# Reading a nanobody interface with an acyl carrier protein

The starting design was a 126-residue nanobody directed at an acyl carrier protein from Actinomycetes. All structures and binding outcomes described here were computed, and none was measured.

Target sequence: MGGTLARLLADVAHVDEVPLDSHFFHDLGADSLVMAHFCARVRKRPDLPSVSMRDIYRHPTIRDLTAA

Starting nanobody: EVQLVESGGGLVQPGGSLRLSCAASGRTFSDYGMAWFRQAPGQEREFVAGISRSGGRTLYADSVRGRFTNSRDNSKNTLYLQMNSLRAEDTAVYYCAAFAIDITEYYPDEELVEYWGQGTLVTVSS

Backbone model:
């Protein structure tokens, strides 16, 4: 789960990788639009649970999202 | 989660009017920028009208500008679409949509819709 989400986010954010503990906004430097597109990409994957922007703000790392 | 239920669709003659409603339940309606989309048979779903969280900014597709008015009442958790001067080409299923990010910051891309209603059919025919 976490590895798949991290790879999707890396692709959306145009970076080589996203560490599991990297804060989306503070460490990765993403903005709300980048994260909204990440959520949209996750919604297109039938093998992944949906992620909303509310989830992103409440759980701002891949590790936090997967634990939630 | 947010649940969206459209109502007010029906059969109307060209030149007529209809008012659509979208009732929201669940989490706070006021946290979402809202929009109407429509889909005619055999066509891709297209943007019709968008409105910011506060109602202070509205956006319209060129095909409906001047004929349709998008509004919201956050105290009633309801989105409205007043459709005037209806034409045969307005025939479609109309969908209420809630966006991940407020519309005032971004163009209302369908990809960014987090919640969809089930749709209400509008038929414009003589």
């Amino acid at each position: 789960m976490g590895g798949t989400l991290a790879r999707l986010l890396a692709d959306v954010a145009h970076v080589d990788e996203v560490p599991l503990d990297s804060h989306f906004f503070h460490d990765l430097g993403a903005d709300s639009l980048v994260m909204a597109h990440f959520c949209a990409r996750v919604r297109k994957r039938p093998d992944l649970p949906s992620v909303s922007m509310r989830d992103i703000y409440r759980h701002p790392t891949i590790r936090d999202l997967t634990a939630a | 989660e947010v649940q969206l239920v459209e109502s007010g669709g029906g059969l109307v003659q060209p030149g007529g009017s209809l008012r659509l409603s979208c009732a929201a339940s669940g989490r706070t309606f006021s946290d979402y920028g809202m929009a109407w989309f429509r889909q005619a048979p055999g066509q891709e779903r297209e943007f019709v009208a968008g409105i910011s969280r506060s109602g202070g900014r509205t956006l319209y597709a060129d095909s409906v500008r001047g004929r349709f008015t998008n509004s919201r009442d956050n105290s009633k958790n309801t989105l409205y679409l007043q459709m005037n001067s209806l034409r045969a080409e307005d025939t479609a299923v109309y969908y209420c949509a809630a966006f991940a990010i407020d519309i005032t910051e971004y163009y209302p891309d369908e990809e960014l819709v987090e919640y969809w209603g089930q749709g209400t059919l509008v038929t414009v025919s003589s």

Residues are numbered sequentially along each chain, not by an antibody scheme.

The nanobody sat against a largely helical surface, mainly through its CDR3 loop. Its Ala100 rested on target Met53, Ile101 on target Ser32, and Leu112 on target Ala36 and His37. Binder Glu111 engaged target Arg43 and Lys44, while Glu114 met target Ser52 and Met53. In CDR1, Arg27 lay near the like charges of target Arg54 and Arg58.

Each mutant was built on the best design so far, the incumbent, and compared with it. All mutations were in the binder.

## 1. Glu114 to Asn

When Glu114 to Asn was tested, its predicted binding came out behind the incumbent's. The glutamate had lain against target Ser52 and hydrogen-bonded to the backbone of Met53. Asparagine is shorter and neutral, so it may have lacked the reach or charge for that bond. The mutant could not be placed confidently on the target.

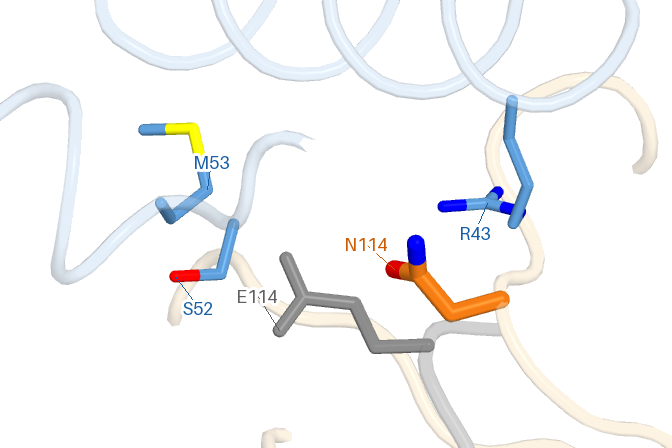
Glu114 to Asn near target Arg43, Ser52 and Met53, with the old side chain gray, the new one orange and target residues blue. Dashes in these pictures mark polar contacts in a single prediction; a bond that most other predictions lack is treated as absent in the text.

## 2. Glu111 to Asp

With Glu111 changed to Asp, the binder was predicted to bind about as before. Aspartate kept the backbone hydrogen bond to target Arg43 and the salt bridge with Lys44, losing only the packing against that lysine. The negative charge apparently mattered more than the extra carbon. The incumbent retained Glu111.

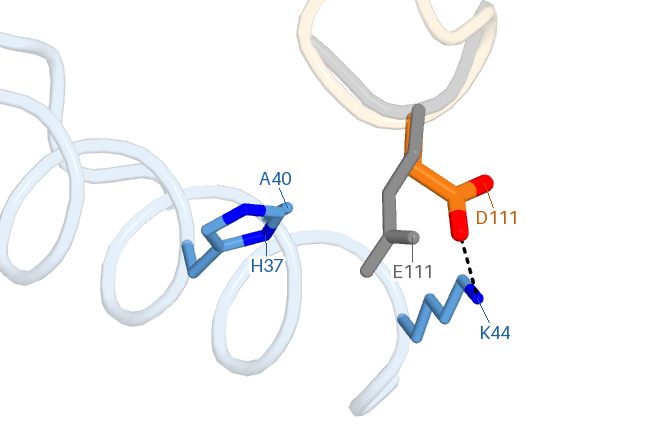
Glu111 to Asp beside target His37, Ala40 and Lys44.

## 3. Ile101 to Val and Glu114 to Ser

Grafting Ile101 to Val and Glu114 to Ser onto the incumbent loosened its modelled grip. No reliable pose emerged. Both changes shortened a contacting side chain, one that had touched target Ser32 and one that had bonded to the Met53 backbone. Either or both could have been responsible.

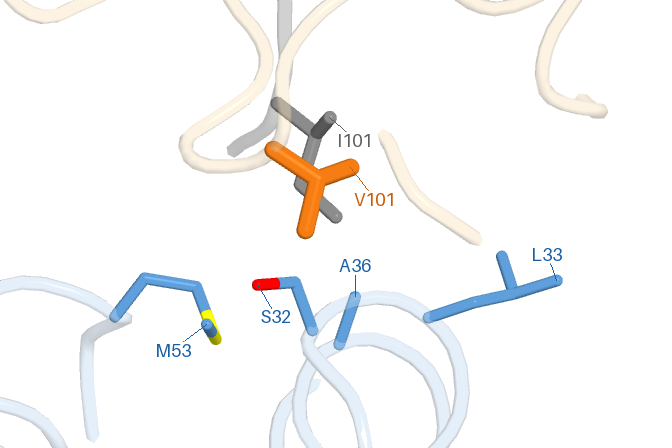
Ile101 to Val with target Ser32, Leu33, Ala36 and Met53.

## 4. Ile101 to Leu

Relative to the incumbent, Ile101 to Leu was predicted to favor complex formation. Isoleucine had packed only against target Ser32, whereas leucine also reached Leu33, Ala36 and Met53. The two residues are isomers, but leucine branches farther from the backbone, which probably let its tip settle into this mostly nonpolar patch. This mutant became the incumbent.

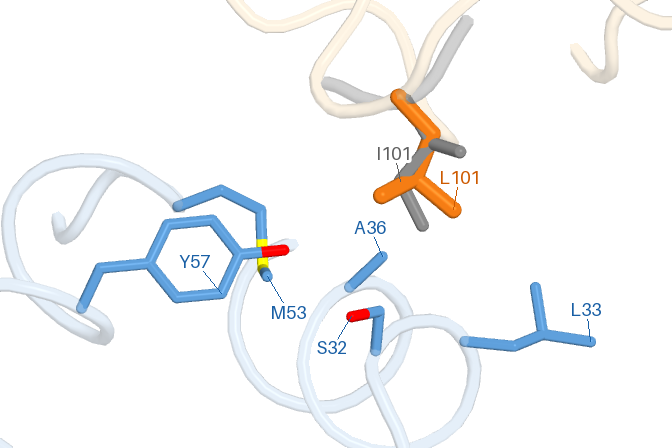
Ile101 to Leu among target Ser32, Leu33, Ala36, Met53 and Tyr57.

## 5. Ala100 to Gly

For Ala100 to Gly, computed binding improved. Alanine had pressed against target Met53, which glycine only grazed. Less contact can help where space is tight: removing the methyl group may have relieved crowding or allowed a more comfortable backbone conformation. Gly100 was carried forward alongside Leu101.

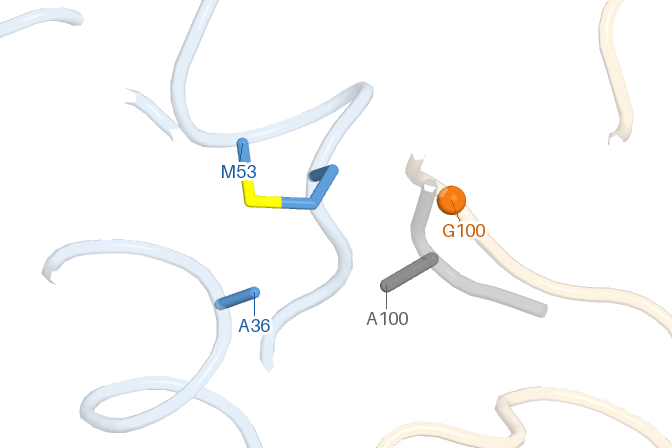
Ala100 to Gly next to target Ala36 and Met53.

## 6. Arg57 to Ser

On testing, Arg57 to Ser came out about level with the incumbent in predicted binding. Neither side chain at this CDR2 position made lasting contact with the target, consistent with a site outside the interface. Arg57 stayed.

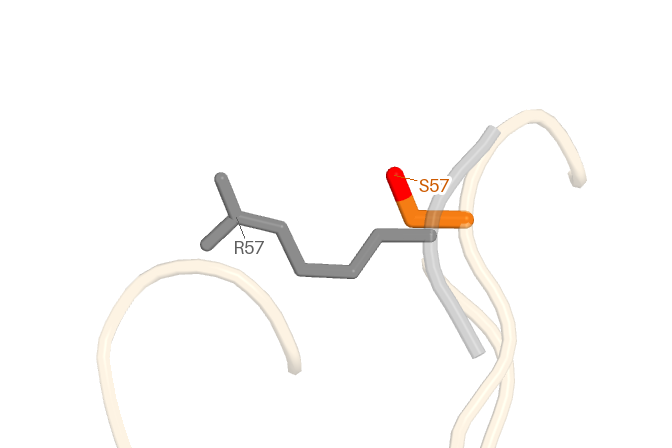
Arg57 to Ser, with no target residue near enough to draw.

## 7. Arg27 to Trp

Carrying Arg27 to Trp, the binder was expected to bind much as before. In the incumbent, this arginine lay near the positive charges of target Arg54 and Arg58 but also packed against Arg54. Tryptophan made no persistent contact, so any relief from repulsion may have been offset by lost packing. The mutation was not kept.

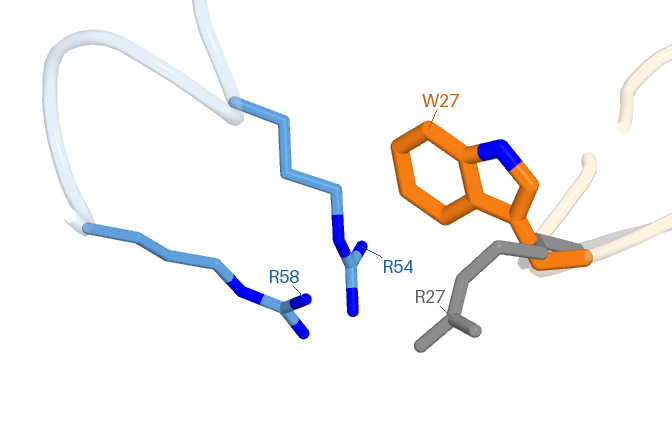
Arg27 to Trp near target Arg54 and Arg58.

## 8. Gly100 to Leu

Introducing Gly100 to Leu greatly loosened the predicted grip. Glycine had just brushed target Met53, and with leucine there was no trustworthy pose. Given that even alanine had fared worse than glycine, the likeliest reading was that a large side chain had no room here.

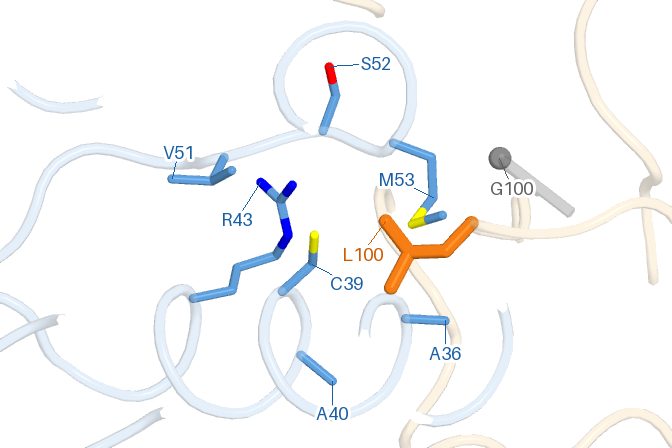
Gly100 to Leu amid target Ala36, Cys39, Ala40, Arg43, Val51, Ser52 and Met53.

## 9. Glu114 to Gln

Against the incumbent, Glu114 to Gln strongly disfavored the modelled complex. The pose became uncertain, so the contacts with target Ser52 and the Met53 backbone could no longer be assigned. Glutamine has the reach of glutamate without its charge. Length alone was therefore insufficient, perhaps because a carboxylate accepts a hydrogen bond from a backbone NH more strongly than an amide does.

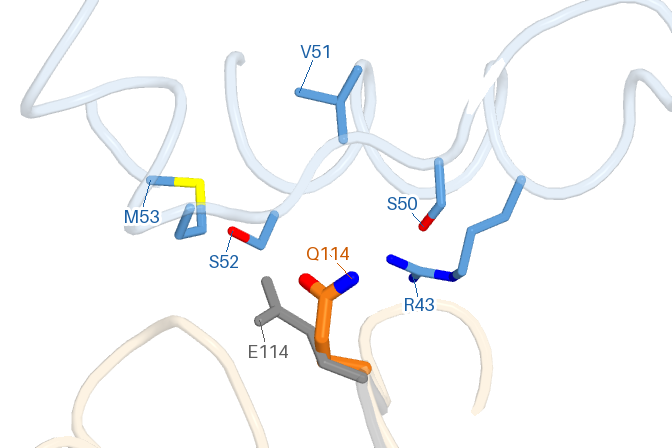
Glu114 to Gln by target Arg43, Ser50, Val51, Ser52 and Met53.

## 10. Leu101 to Pro

In the case of Leu101 to Pro, predicted binding worsened sharply. Leucine had spanned target Ser32, Leu33, Ala36 and Met53, while the proline mutant had no dependable placement. Proline's ring reaches less far and restricts the backbone, so it could have both emptied the patch and distorted CDR3.

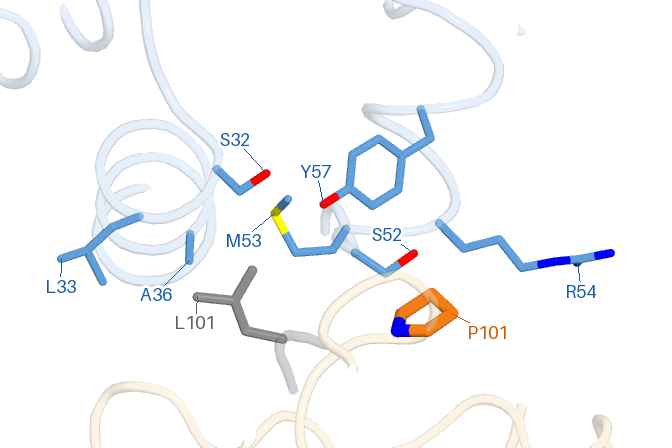
Leu101 to Pro, laid onto the earlier design's pose, with target Ser32, Leu33, Ala36, Ser52, Met53, Arg54 and Tyr57.

## 11. Gly100 to Glu and Leu101 to Ile

Tested together, Gly100 to Glu and Leu101 to Ile fell far behind the incumbent in predicted binding. The mutant found no convincing pose. Glutamate put bulk and charge into the apparently tight space beside target Met53, and isoleucine undid the change that had broadened packing at 101. Isoleucine had been compatible with a pose in the starting design, which cast suspicion on the glutamate without isolating its effect.

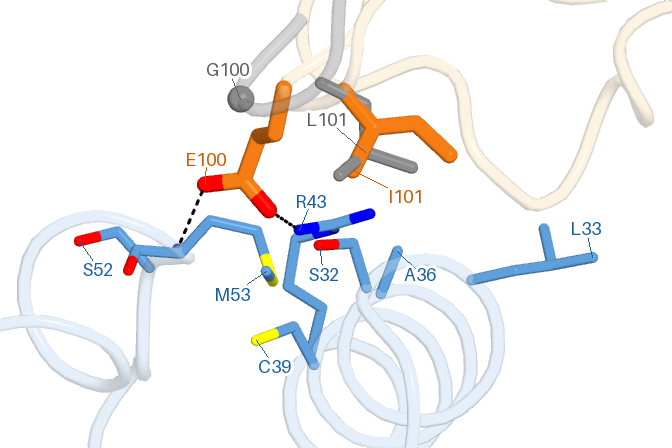
Gly100 to Glu and Leu101 to Ile with target Ser32, Leu33, Ala36, Cys39, Arg43, Ser52 and Met53.

## 12. Tyr106 to Thr and Pro108 to Gly

Given Tyr106 to Thr and Pro108 to Gly, the binder was predicted to bind more readily. Position 106 only skimmed target Leu33 before and after, and position 108 made no regular contact in either form. The contacts did not explain the gain, though a less bulky, more flexible CDR3 may have seated more easily. Neither mutation could be credited alone, and both entered the incumbent.

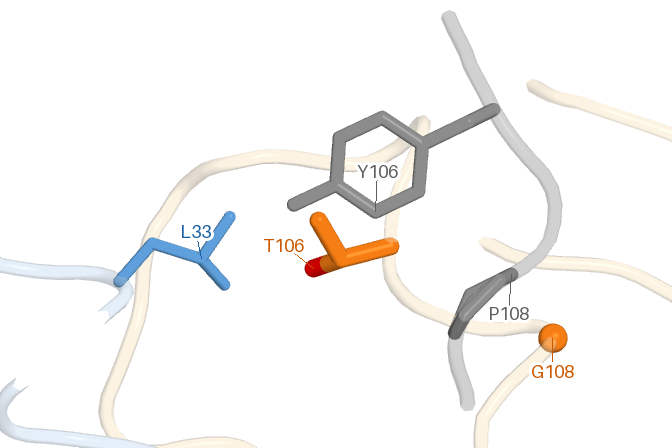
Tyr106 to Thr and Pro108 to Gly near target Leu33, with the old binder laid onto the new pose.

## 13. Arg53 to Trp and Ile103 to Leu

Adding Arg53 to Trp and Ile103 to Leu weakened the computed hold on the target. These positions, in CDR2 and CDR3 respectively, had no stable target contact before or after. The loss went unexplained and could not be assigned to either change.

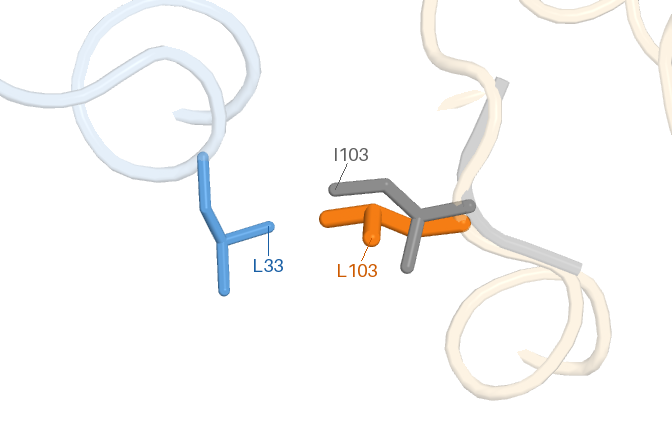
Ile103 to Leu near target Leu33.

## 14. Phe99 to Ile

Compared with the incumbent, Phe99 to Ile was predicted to disfavor complex formation. Neither residue touched the target consistently, so any explanation was indirect. The aromatic ring may have supported the stretch of CDR3 that presented Gly100 and Leu101.

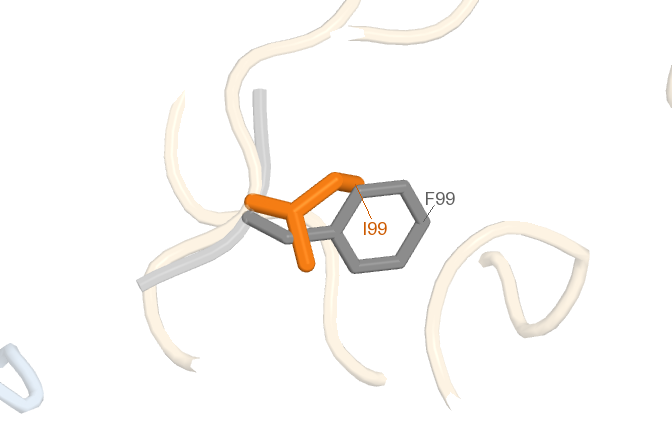
Phe99 to Ile, with no target residue within drawing range.

## 15. Tyr32 to Arg

With Tyr32 to Arg, modelled binding deteriorated greatly. This CDR1 tyrosine had made no sustained target contact, yet the mutant could not be positioned with confidence. Arginine may have disturbed packing among the binder's loops, or added unwelcome positive charge toward a target face rich in arginine and lysine.

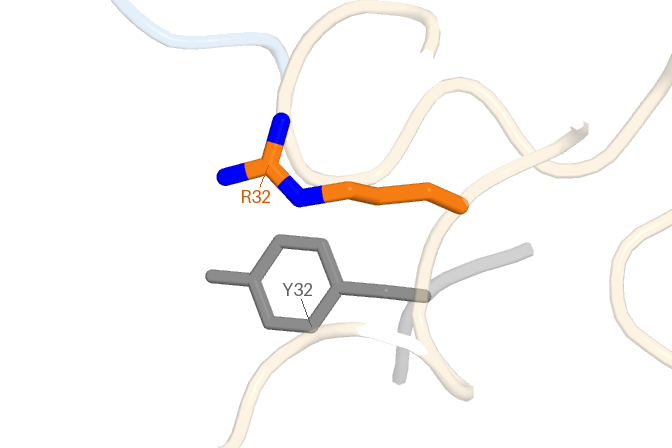
Tyr32 to Arg, with no target residue close enough to show.

## 16. Glu114 to Asn

Tested again on the current incumbent, Glu114 to Asn came out far behind in predicted binding. As in mutant 1, a pose with contacts to target Ser52 and the Met53 backbone gave way to an uncertain one. The gains elsewhere in CDR3 had evidently not made this glutamate dispensable.

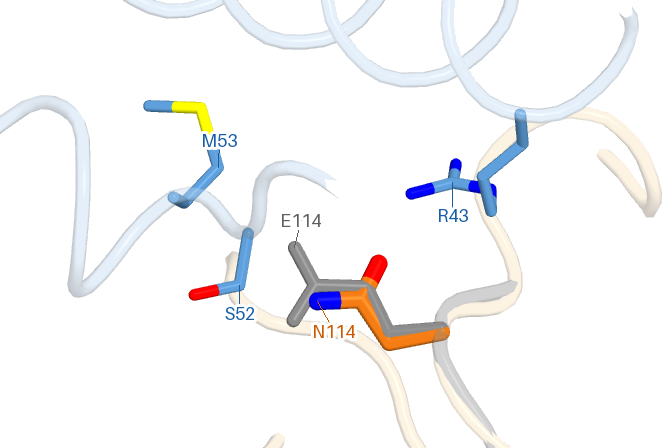
Glu114 to Asn, laid onto the earlier design's pose, with target Arg43, Ser52 and Met53.

## 17. Tyr32 to Arg and Phe99 to Ile

Bearing both Tyr32 to Arg and Phe99 to Ile, the binder was predicted to bind far less readily. A pose was obtained, but neither position held a target contact, and binder Thr28 replaced Arg27 against target Arg54. That exchange suggested a shift in CDR1 but hardly accounted for so large a loss. Each mutation had been unfavorable alone, and neither rescued the other.

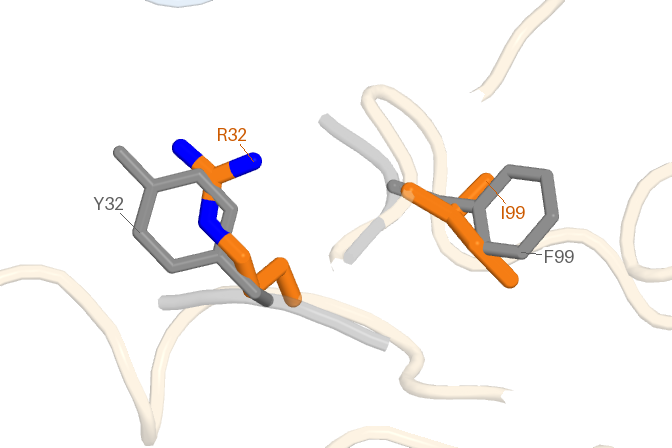
Tyr32 to Arg and Phe99 to Ile, with no target residue near enough to appear.

## The resulting design

The best design overall was mutant 12, which combined Ala100 to Gly, Ile101 to Leu, Tyr106 to Thr and Pro108 to Gly. Its predicted binding was far better than that of the starting design, and its modelled interface was moderately confident.

Final nanobody: EVQLVESGGGLVQPGGSLRLSCAASGRTFSDYGMAWFRQAPGQEREFVAGISRSGGRTLYADSVRGRFTNSRDNSKNTLYLQMNSLRAEDTAVYYCAAFGLDITETYGDEELVEYWGQGTLVTVSS

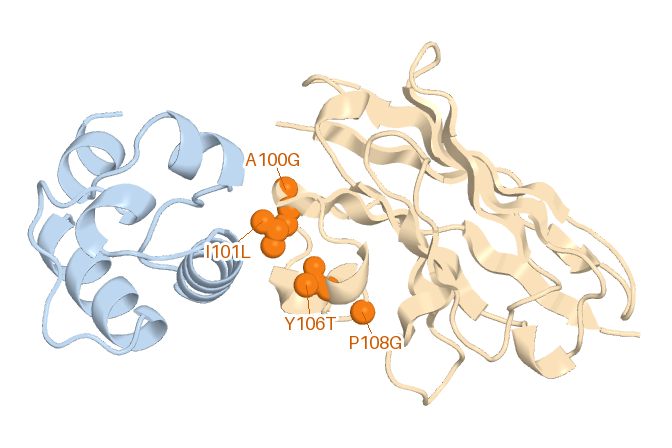
The whole final complex, with the target pale blue, the binder pale orange and side chains that differ from the start as orange spheres.

## What this target wants from a binder

The predictions favored an interface carried by CDR3, with leucine at 101 covering target Ser32, Leu33, Ala36 and Met53, and glycine at 100 leaving room beside it. They favored glutamate at 114, against target Ser52 and the Met53 backbone, and accepted either glutamate or aspartate at 111, opposite target Lys44. Binder Leu112 packed on target Ala36 and His37, and Val113 made a backbone hydrogen bond to target Arg43, although neither was varied. Thr106 and Gly108 were favored as a pair.

The predictions argued against bulk at binder position 100, proline at 101 and neutral replacements for Glu114. They also argued against trading the binder's aromatic Tyr32 for arginine or Phe99 for isoleucine, even though neither held a steady contact with the target.